# Side-chain replacements in a minibinder against an SRPBCC family protein

The target was an SRPBCC family protein from Halobacteria.

Target sequence: MVASERMRMKASVRTVIDRPPEAVFEYMDVPENQGRISPRLSGVETVGVLDNGGKRATYTYRLFGLSFEGEVRGVVHDPPERIVFELSGDIDGRIEWEFEPVDAGTRLTYTATYDLGLPWLVRWLVSPLTNRFNRRELEATVRNLADGLTAPAEN

Starting binder sequence: NDFMLTHQQLKEFALEIIELLKTPDGEEVKEALVARGAEMMTPEELQKFDDTLDGVHDEPSADVADRLADLFETVQERAANQ

Structure prediction before any mutation:
Amino acid sequence: MVASERMRMKASVRTVIDRPPEAVFEYMDVPENQGRISPRLSGVETVGVLDNGGKRATYTYRLFGLSFEGEVRGVVHDPPERIVFELSGDIDGRIEWEFEPVDAGTRLTYTATYDLGLPWLVRWLVSPLTNRFNRRELEATVRNLADGLTAPAEN
Amino acid sequence: NDFMLTHQQLKEFALEIIELLKTPDGEEVKEALVARGAEMMTPEELQKFDDTLDGVHDEPSADVADRLADLFETVQERAANQ
């Protein structure tokens, strides 16, 4: 009998967003905005700011009918070039956003490496598919980011 | 983490599977799922799994997910009694 094991998720996606790096960075530097663009995140709330200007935020992450709660800490905060979050709580890992200026706007590189505990049935069935699930989530996130940056506010 | 999943959790899991099956890679996804299913399911369960996955393009997702959740619940309960 094998004990339940944590599932490792790794992905990196790269896209060009038709906005300057400062605008993309500023949007991403608000954790609540990340909650709006990430399909599996909810309850995202800023709870503090580190000495480097990086944010501390809490979140709920839903995957396969399960909820995972934790905190991110913005351990690297280099405007307008780079954000790195360390994850703690139910999920351990790192998320990195890199914002490179290019002629067409910003080349965004989004890299996520983390693990979380899943029941054996789920882990066994989807283990050969984990990178597909993770990449699909990251691609949806960057598409929603582009949409969020172009949506005008109206009052 | 050896928790028994509720029917609702299994249905949410099934809906995630259905969405991946609807991508251009859906045939490869189905093959991977059936291969893993063959390791944990009886022949009758596996046939039902295969048939239910085939319904993904022709049936409402909620109905397919309910049938998957029932099947997963049966597999889960049998494994817990070993």
């Amino acid at each position: 009998m094998v004990a339940s094991e944590r599932m490792r998720m790794k992905a990196s996606v790269r896209t060009v967003i038709d906005r300057p790096p400062e605008a993309v960075f500023e949007y991403m530097d608000v954790p609540e905005n990340q909650g709006r663009i990430s399909p599996r995140l909810s309850g995202v709330e800023t709870v503090g700011v580190l000495d480097n200007g990086g944010k501390r935020a809490t979140y709920t992450y839903r995957l396969f009918g399960l909820s995972f709660e934790g905190e991110v800490r913005g351990v690297v905060h280099d405007p307008p070039e780079r954000i790195v979050f360390e994850l703690s709580g139910d999920i351990d890992g790192r998320i990195e956003w890199e914002f490179e200026p290019v002629d067409a706007g910003t080349r965004l590189t989004y890299t996520a490496t983390y693990d979380l505990g899943l029941p054996w049935l789920v882990r066994w069935l989807v283990s050969p598919l984990t990178n597909r699930f993770n990449r699909r989530e990251l691609e949806a996130t960057v598409r929603n980011l582009a949409d969020g940056l172009t949506a005008p506010a109206e009052n | 983490n050896d928790f028994m999943l509720t029917h609702q959790q299994l249905k949410e899991f099934a809906l995630e599977i259905i969405e991946l099956l609807k991508t251009p890679d859906g045939e490869e996804v189905k093959e991977a799922l059936v291969a893993r299913g063959a390791e944990m399911m009886t022949p009758e369960e596996l046939q039902k799994f295969d048939d239910t996955l085939d319904g993904v393009h022709d049936e409402p997702s909620a109905d397919v997910a309910d049938r998957l959740a029932d099947l997963f619940e049966t597999v889960q309960e049998r494994a817990a009694n070993q």

All structures and binding effects described here were computed, and only experiments could confirm them.

## The acidic patch and the edges of the hydrophobic surface

The first variant carried E16D in binder helix 1, where Glu16 formed a salt bridge with target Arg40 and lay against target Phe64. The replacement was predicted to be strongly damaging. No reliable complex emerged, so contacts could not explain the result.

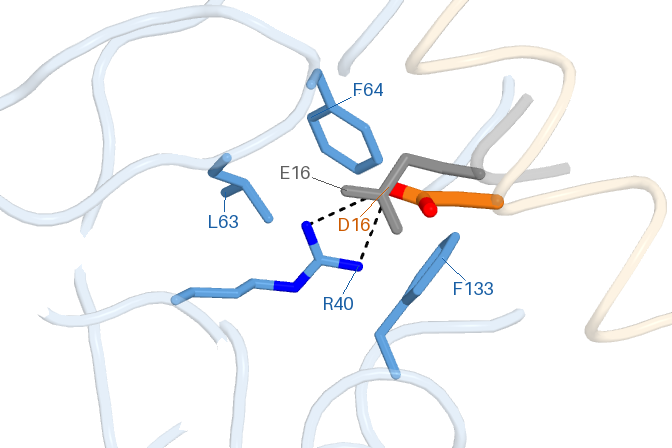
E16D is shown with the old side chain in gray, the new one in orange, and target Arg40, Leu63, Phe64 and Phe133 in blue. These views use one predicted model apiece and draw its polar contacts as dashes; some don't hold up in repeat predictions, and the text doesn't count them.

L5F and F72L came together. Binder Leu5, in a loop, touched target Pro119, while Phe72 in helix 4 covered target Leu121 and Leu125. The prediction was severely damaging, with no dependable binding arrangement, and neither replacement could be blamed individually.

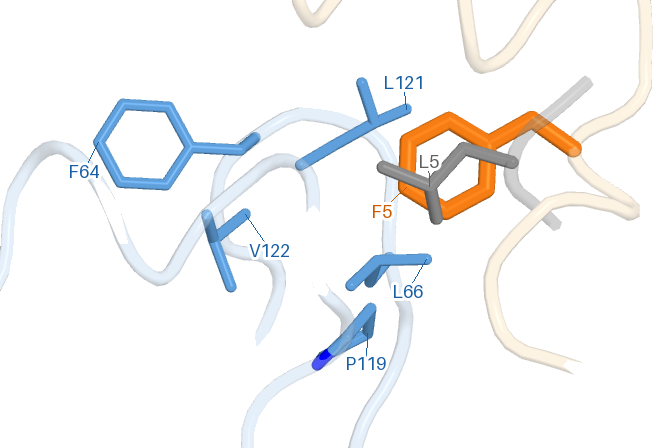
L5F is shown near target Leu66, Pro119 and Val122.

E16D was then paired with R36Q. In helix 2, binder Arg36 hydrogen-bonded to the backbone of target Trp124 and rested against that residue, Leu125 and Pro128. The pair was predicted to be advantageous and became the parent. Asp16 kept the Arg40 salt bridge and added a hydrogen bond to the target's Phe64 backbone, while Gln36 kept the backbone bond and added one to target Ser127. Since E16D alone had been damaging, its effect apparently depended on position 36.

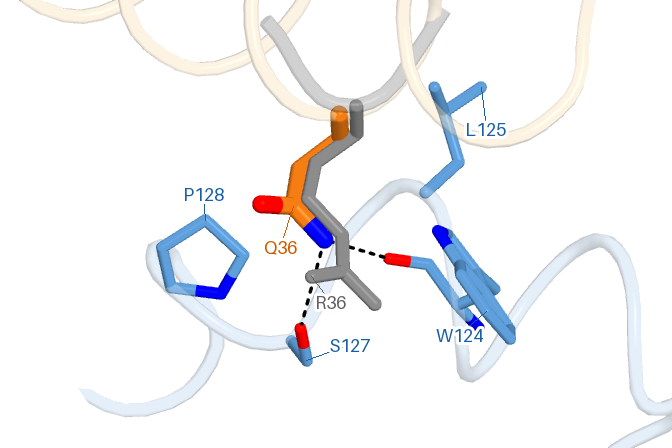
R36Q is shown beside target Trp124, Leu125, Ser127 and Pro128.

A79I enlarged a helix 4 alanine that touched target Trp120. This variant was predicted to be highly damaging and could not be placed reliably on the target. Isoleucine branches close to the backbone and may have fitted this helical site poorly.

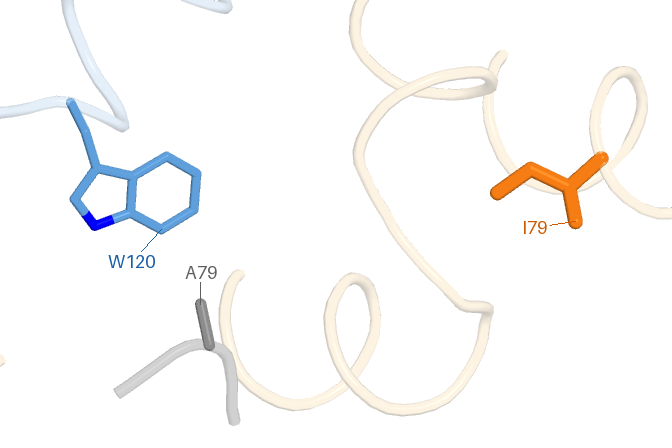
A79I is shown by target Trp120, with the variant laid onto the parent's pose.

## The N-terminal loop

L5I reshaped the binder side chain resting on target Pro119. It was predicted to be tolerated, with no real change, and was not kept. Ile5 simply reproduced leucine's contact.

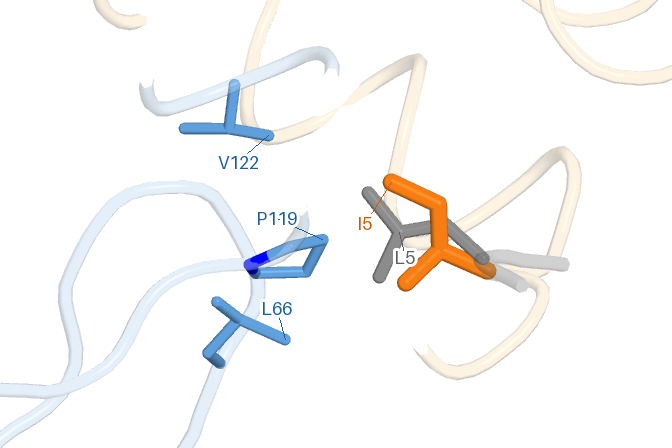
L5I is shown with target Leu66, Pro119 and Val122.

L5M put an unbranched side chain at the same Pro119 contact. Predicted to be advantageous, it joined the parent. Met5 touched target Leu66 and Val122 as well as Pro119, suggesting that its length and flexibility reached hydrophobic surface that leucine and isoleucine had missed.

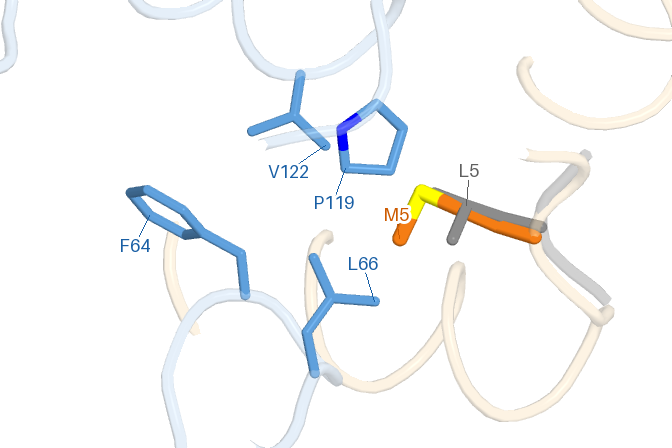
L5M is shown among target Phe64, Leu66, Pro119 and Val122.

## Around the target's arginines and tryptophans

L20W introduced a large ring into helix 1, where binder Leu20 met target Leu129, Arg132, Phe133 and Arg136. The predicted effect was damaging, so leucine stayed. Trp20 reached target Phe64 but left Arg132, perhaps because the rigid ring fitted this space less well.

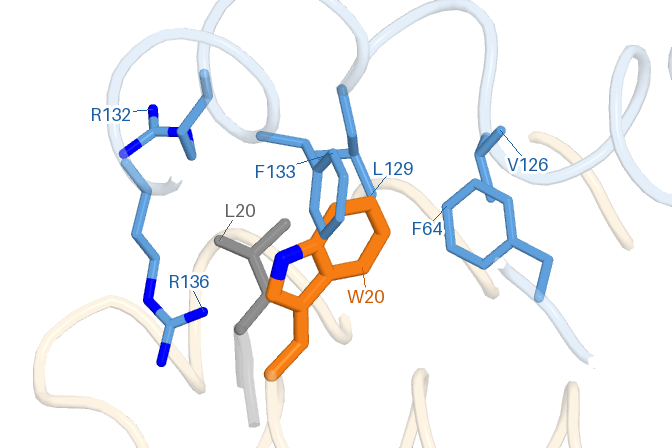
L20W is shown with target Phe64, Leu129, Arg132, Phe133 and Arg136.

M40K placed a charge in helix 2, where binder Met40 lay against target Trp120 and Trp124. The replacement was predicted to be advantageous and was carried forward. Lys40 retained both partners, while binder Leu10 and Phe13 gained contact with target Leu121, and binder Val75 with Trp124. Lysine can lay its carbon chain along an aromatic ring and attract the ring's electrons with its charge, which may explain the gain.

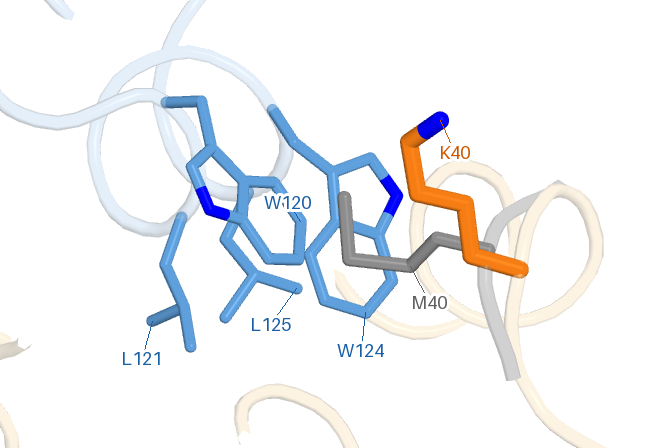
M40K is shown next to target Trp120, Leu121, Trp124 and Leu125.

The next variant combined E19K and A79E. Binder Glu19 formed salt bridges with target Arg40 and Arg136, and Ala79 touched target Trp120. Together they were predicted to be tolerated, without a gain, and the parent stood. Lys19 lost the bridges and sat near the like charge of Arg40, while Glu79 kept the Trp120 contact and binder Gln76 joined it. The contacts did not explain why the charge reversal appeared to cost so little.

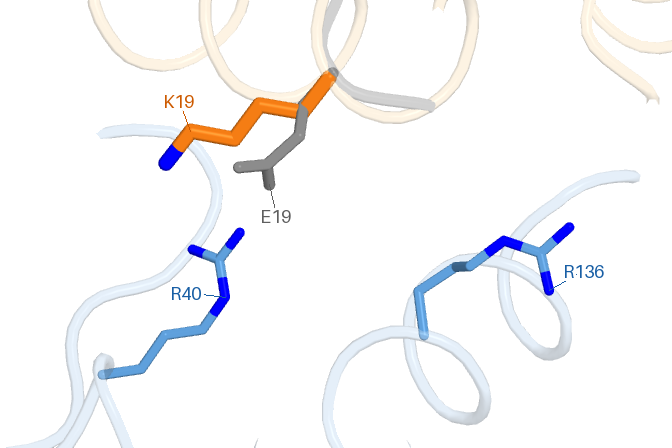
E19K is shown with target Arg40 and Arg136.

D2N and V75Q altered binder Asp2, which only grazed target Ser4 and Pro119, and Val75, which touched target Trp124. The prediction was essentially neutral, and neither was retained. Asn2 brushed target Val2 and Gln75 stayed against Trp124. Elsewhere, binder Ile17 reached target Val126 as binder Leu10 and Gln76 left target Leu121, possibly an even trade.

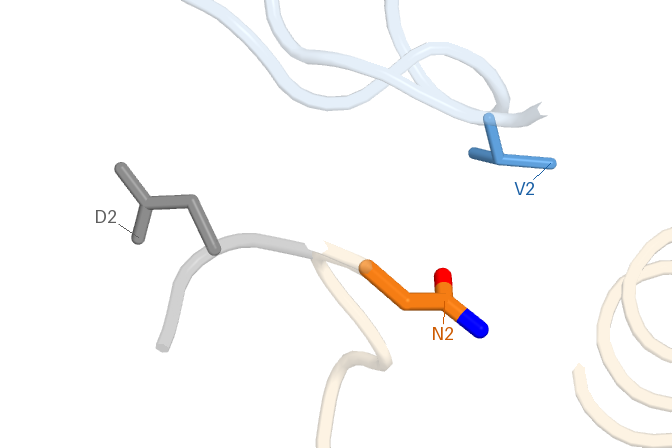
D2N is shown near target Val2, with the old binder laid onto the new pose.

## The binding faces of helices 1 and 2

L10M and D16H changed binder Leu10, which touched target Leu121, and Asp16, which bonded to target Arg40 and the Phe64 backbone. This combination was predicted to be strongly damaging. Met10 scarcely reached Leu121, and His16 lay against target Phe64 and Phe133 without either polar bond. Binder Asp25 also lost its salt bridge to target Arg132. The missing polar interactions were a plausible cause, although the two replacements were not separated.

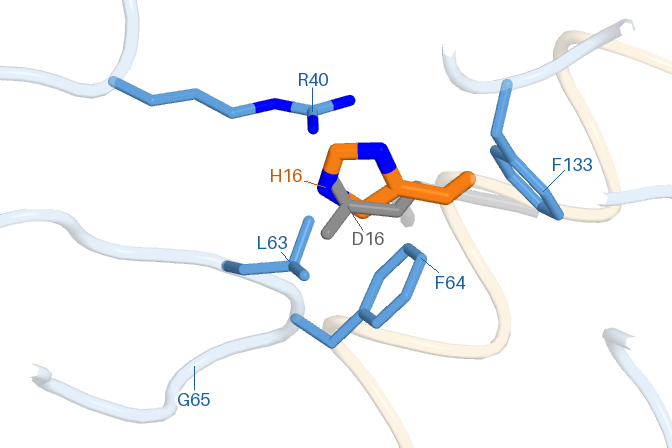
D16H is shown among target Arg40, Phe64, Gly65 and Phe133.

E19M came with Q36Y. Binder Glu19 paired with target Arg40 and Arg136, while Gln36 hydrogen-bonded to target Trp124 and touched Leu125 and Pro128. The variant was predicted to be damaging. Met19 exchanged the salt bridges for contact with target Phe133. Tyr36 kept the bond made by its own backbone but lost the side-chain bond and the Leu125 contact. Because an earlier variant had tolerated losing Glu19, tyrosine was the likelier, though unproven, cause.

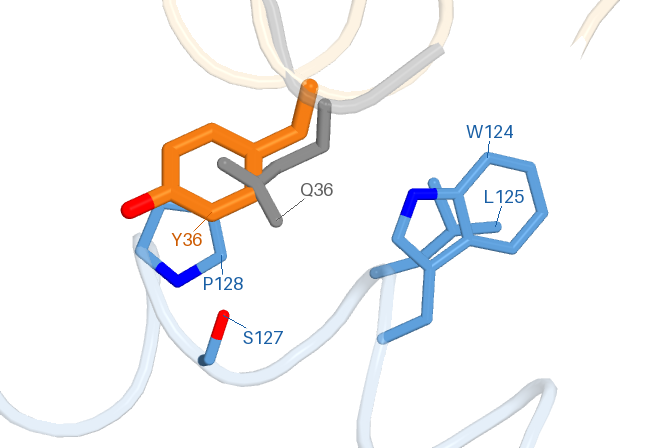
Q36Y is shown beside target Trp124, Leu125, Ser127 and Pro128.

F13H replaced a binder ring surrounded by target Phe64, Leu121, Val122, Leu125 and Val126. A severely damaging effect was predicted. His13 held only Phe64 and Val122, so the smaller, more polar ring probably left this hydrophobic pocket poorly filled.

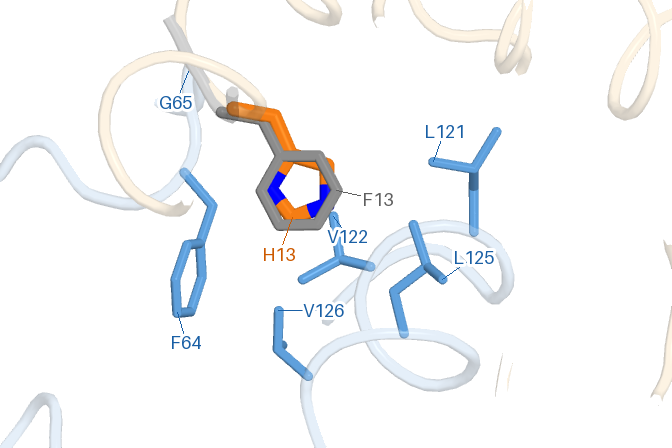
F13H is shown with target Phe64, Leu121, Val122, Leu125 and Val126.

D16F removed the binder carboxylate that engaged target Arg40 and the Phe64 backbone. It too was predicted to be highly damaging. Phe16 lay against target Phe64 and Phe133 but made neither polar bond, and binder Glu12 lost its salt bridge to target Arg62. Aromatic contact apparently could not substitute for charge pairing here.

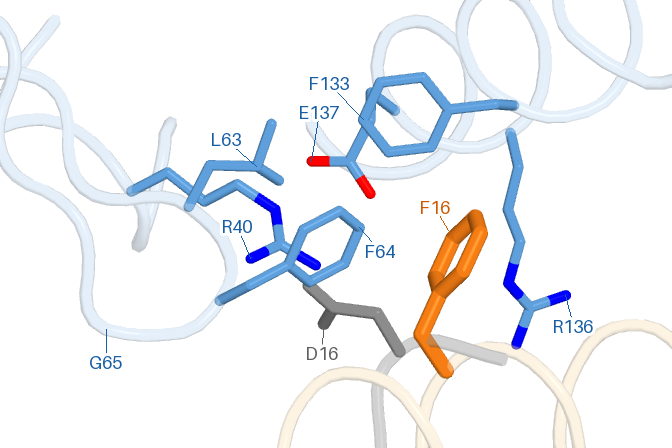
D16F is shown near target Arg40, Phe64, Phe133 and Arg136.

## The target helix from Trp120 to Leu125

K40V and F72V shortened binder Lys40, which lay on target Trp120 and Trp124, and Phe72, which covered target Leu121 and Leu125. The pair was predicted to be strongly damaging and gave no trustworthy complex to interpret.

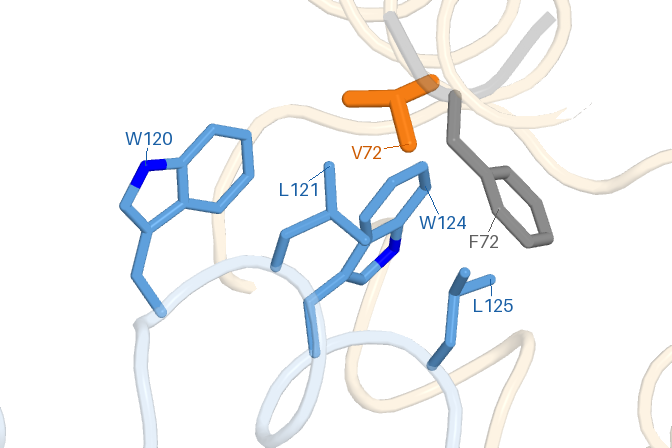
F72V is shown by target Trp120, Leu121, Trp124 and Leu125, with the variant laid onto the parent's pose.

F72V was also made alone, trimming the same ring over target Leu121 and Leu125. It was predicted to be tolerated, about level with the parent, and was not adopted. Val72 kept only Leu121. Binder Leu10 and Phe13 left that residue, but Met5 reached it and Ile17 met target Val126, perhaps compensating. The preceding variant's damage therefore pointed to K40V, either by itself or in combination with F72V.

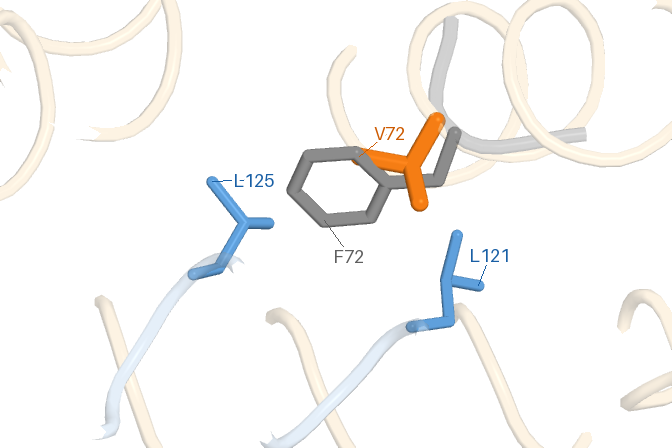
F72V is shown with target Leu121 and Leu125.

## The whole interface

The best design carried L5M, E16D, R36Q and M40K. It was predicted to be far better than the starting binder, and its interface was modelled with confidence.

Final binder sequence: NDFMMTHQQLKEFALDIIELLKTPDGEEVKEALVAQGAEKMTPEELQKFDDTLDGVHDEPSADVADRLADLFETVQERAANQ

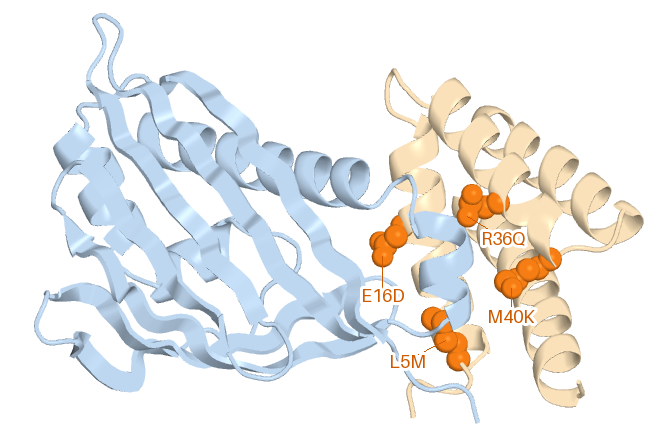
The final complex is shown with the target in pale blue, the binder in pale orange, and side chains that differ from the start as orange spheres.

The predictions favored a hydrophobic center bordered by acidic residues. Binder Phe13 filled the pocket between target Phe64 and the helix bearing Leu121 to Val126, supported by a flexible methionine at position 5 and leucine at 20. Lysine at binder position 40 suited target Trp120 and Trp124. Position 16 did best with an acid facing target Arg40, although aspartate was favored only alongside Gln36, which bonded to the Trp124 backbone. Binder Glu12, Glu19, Asp25 and Glu28 also paired with target arginines.

The predictions argued against histidine at binder position 13, aromatic rings at 16, tryptophan at 20 and isoleucine at 79. Paired replacements also cast doubt on valine at 40, tyrosine at 36 and phenylalanine at 5. Positions 2, 19, 72, 75 and 79 each accepted a replacement in at least one variant, so a contact in the model did not by itself make a residue essential.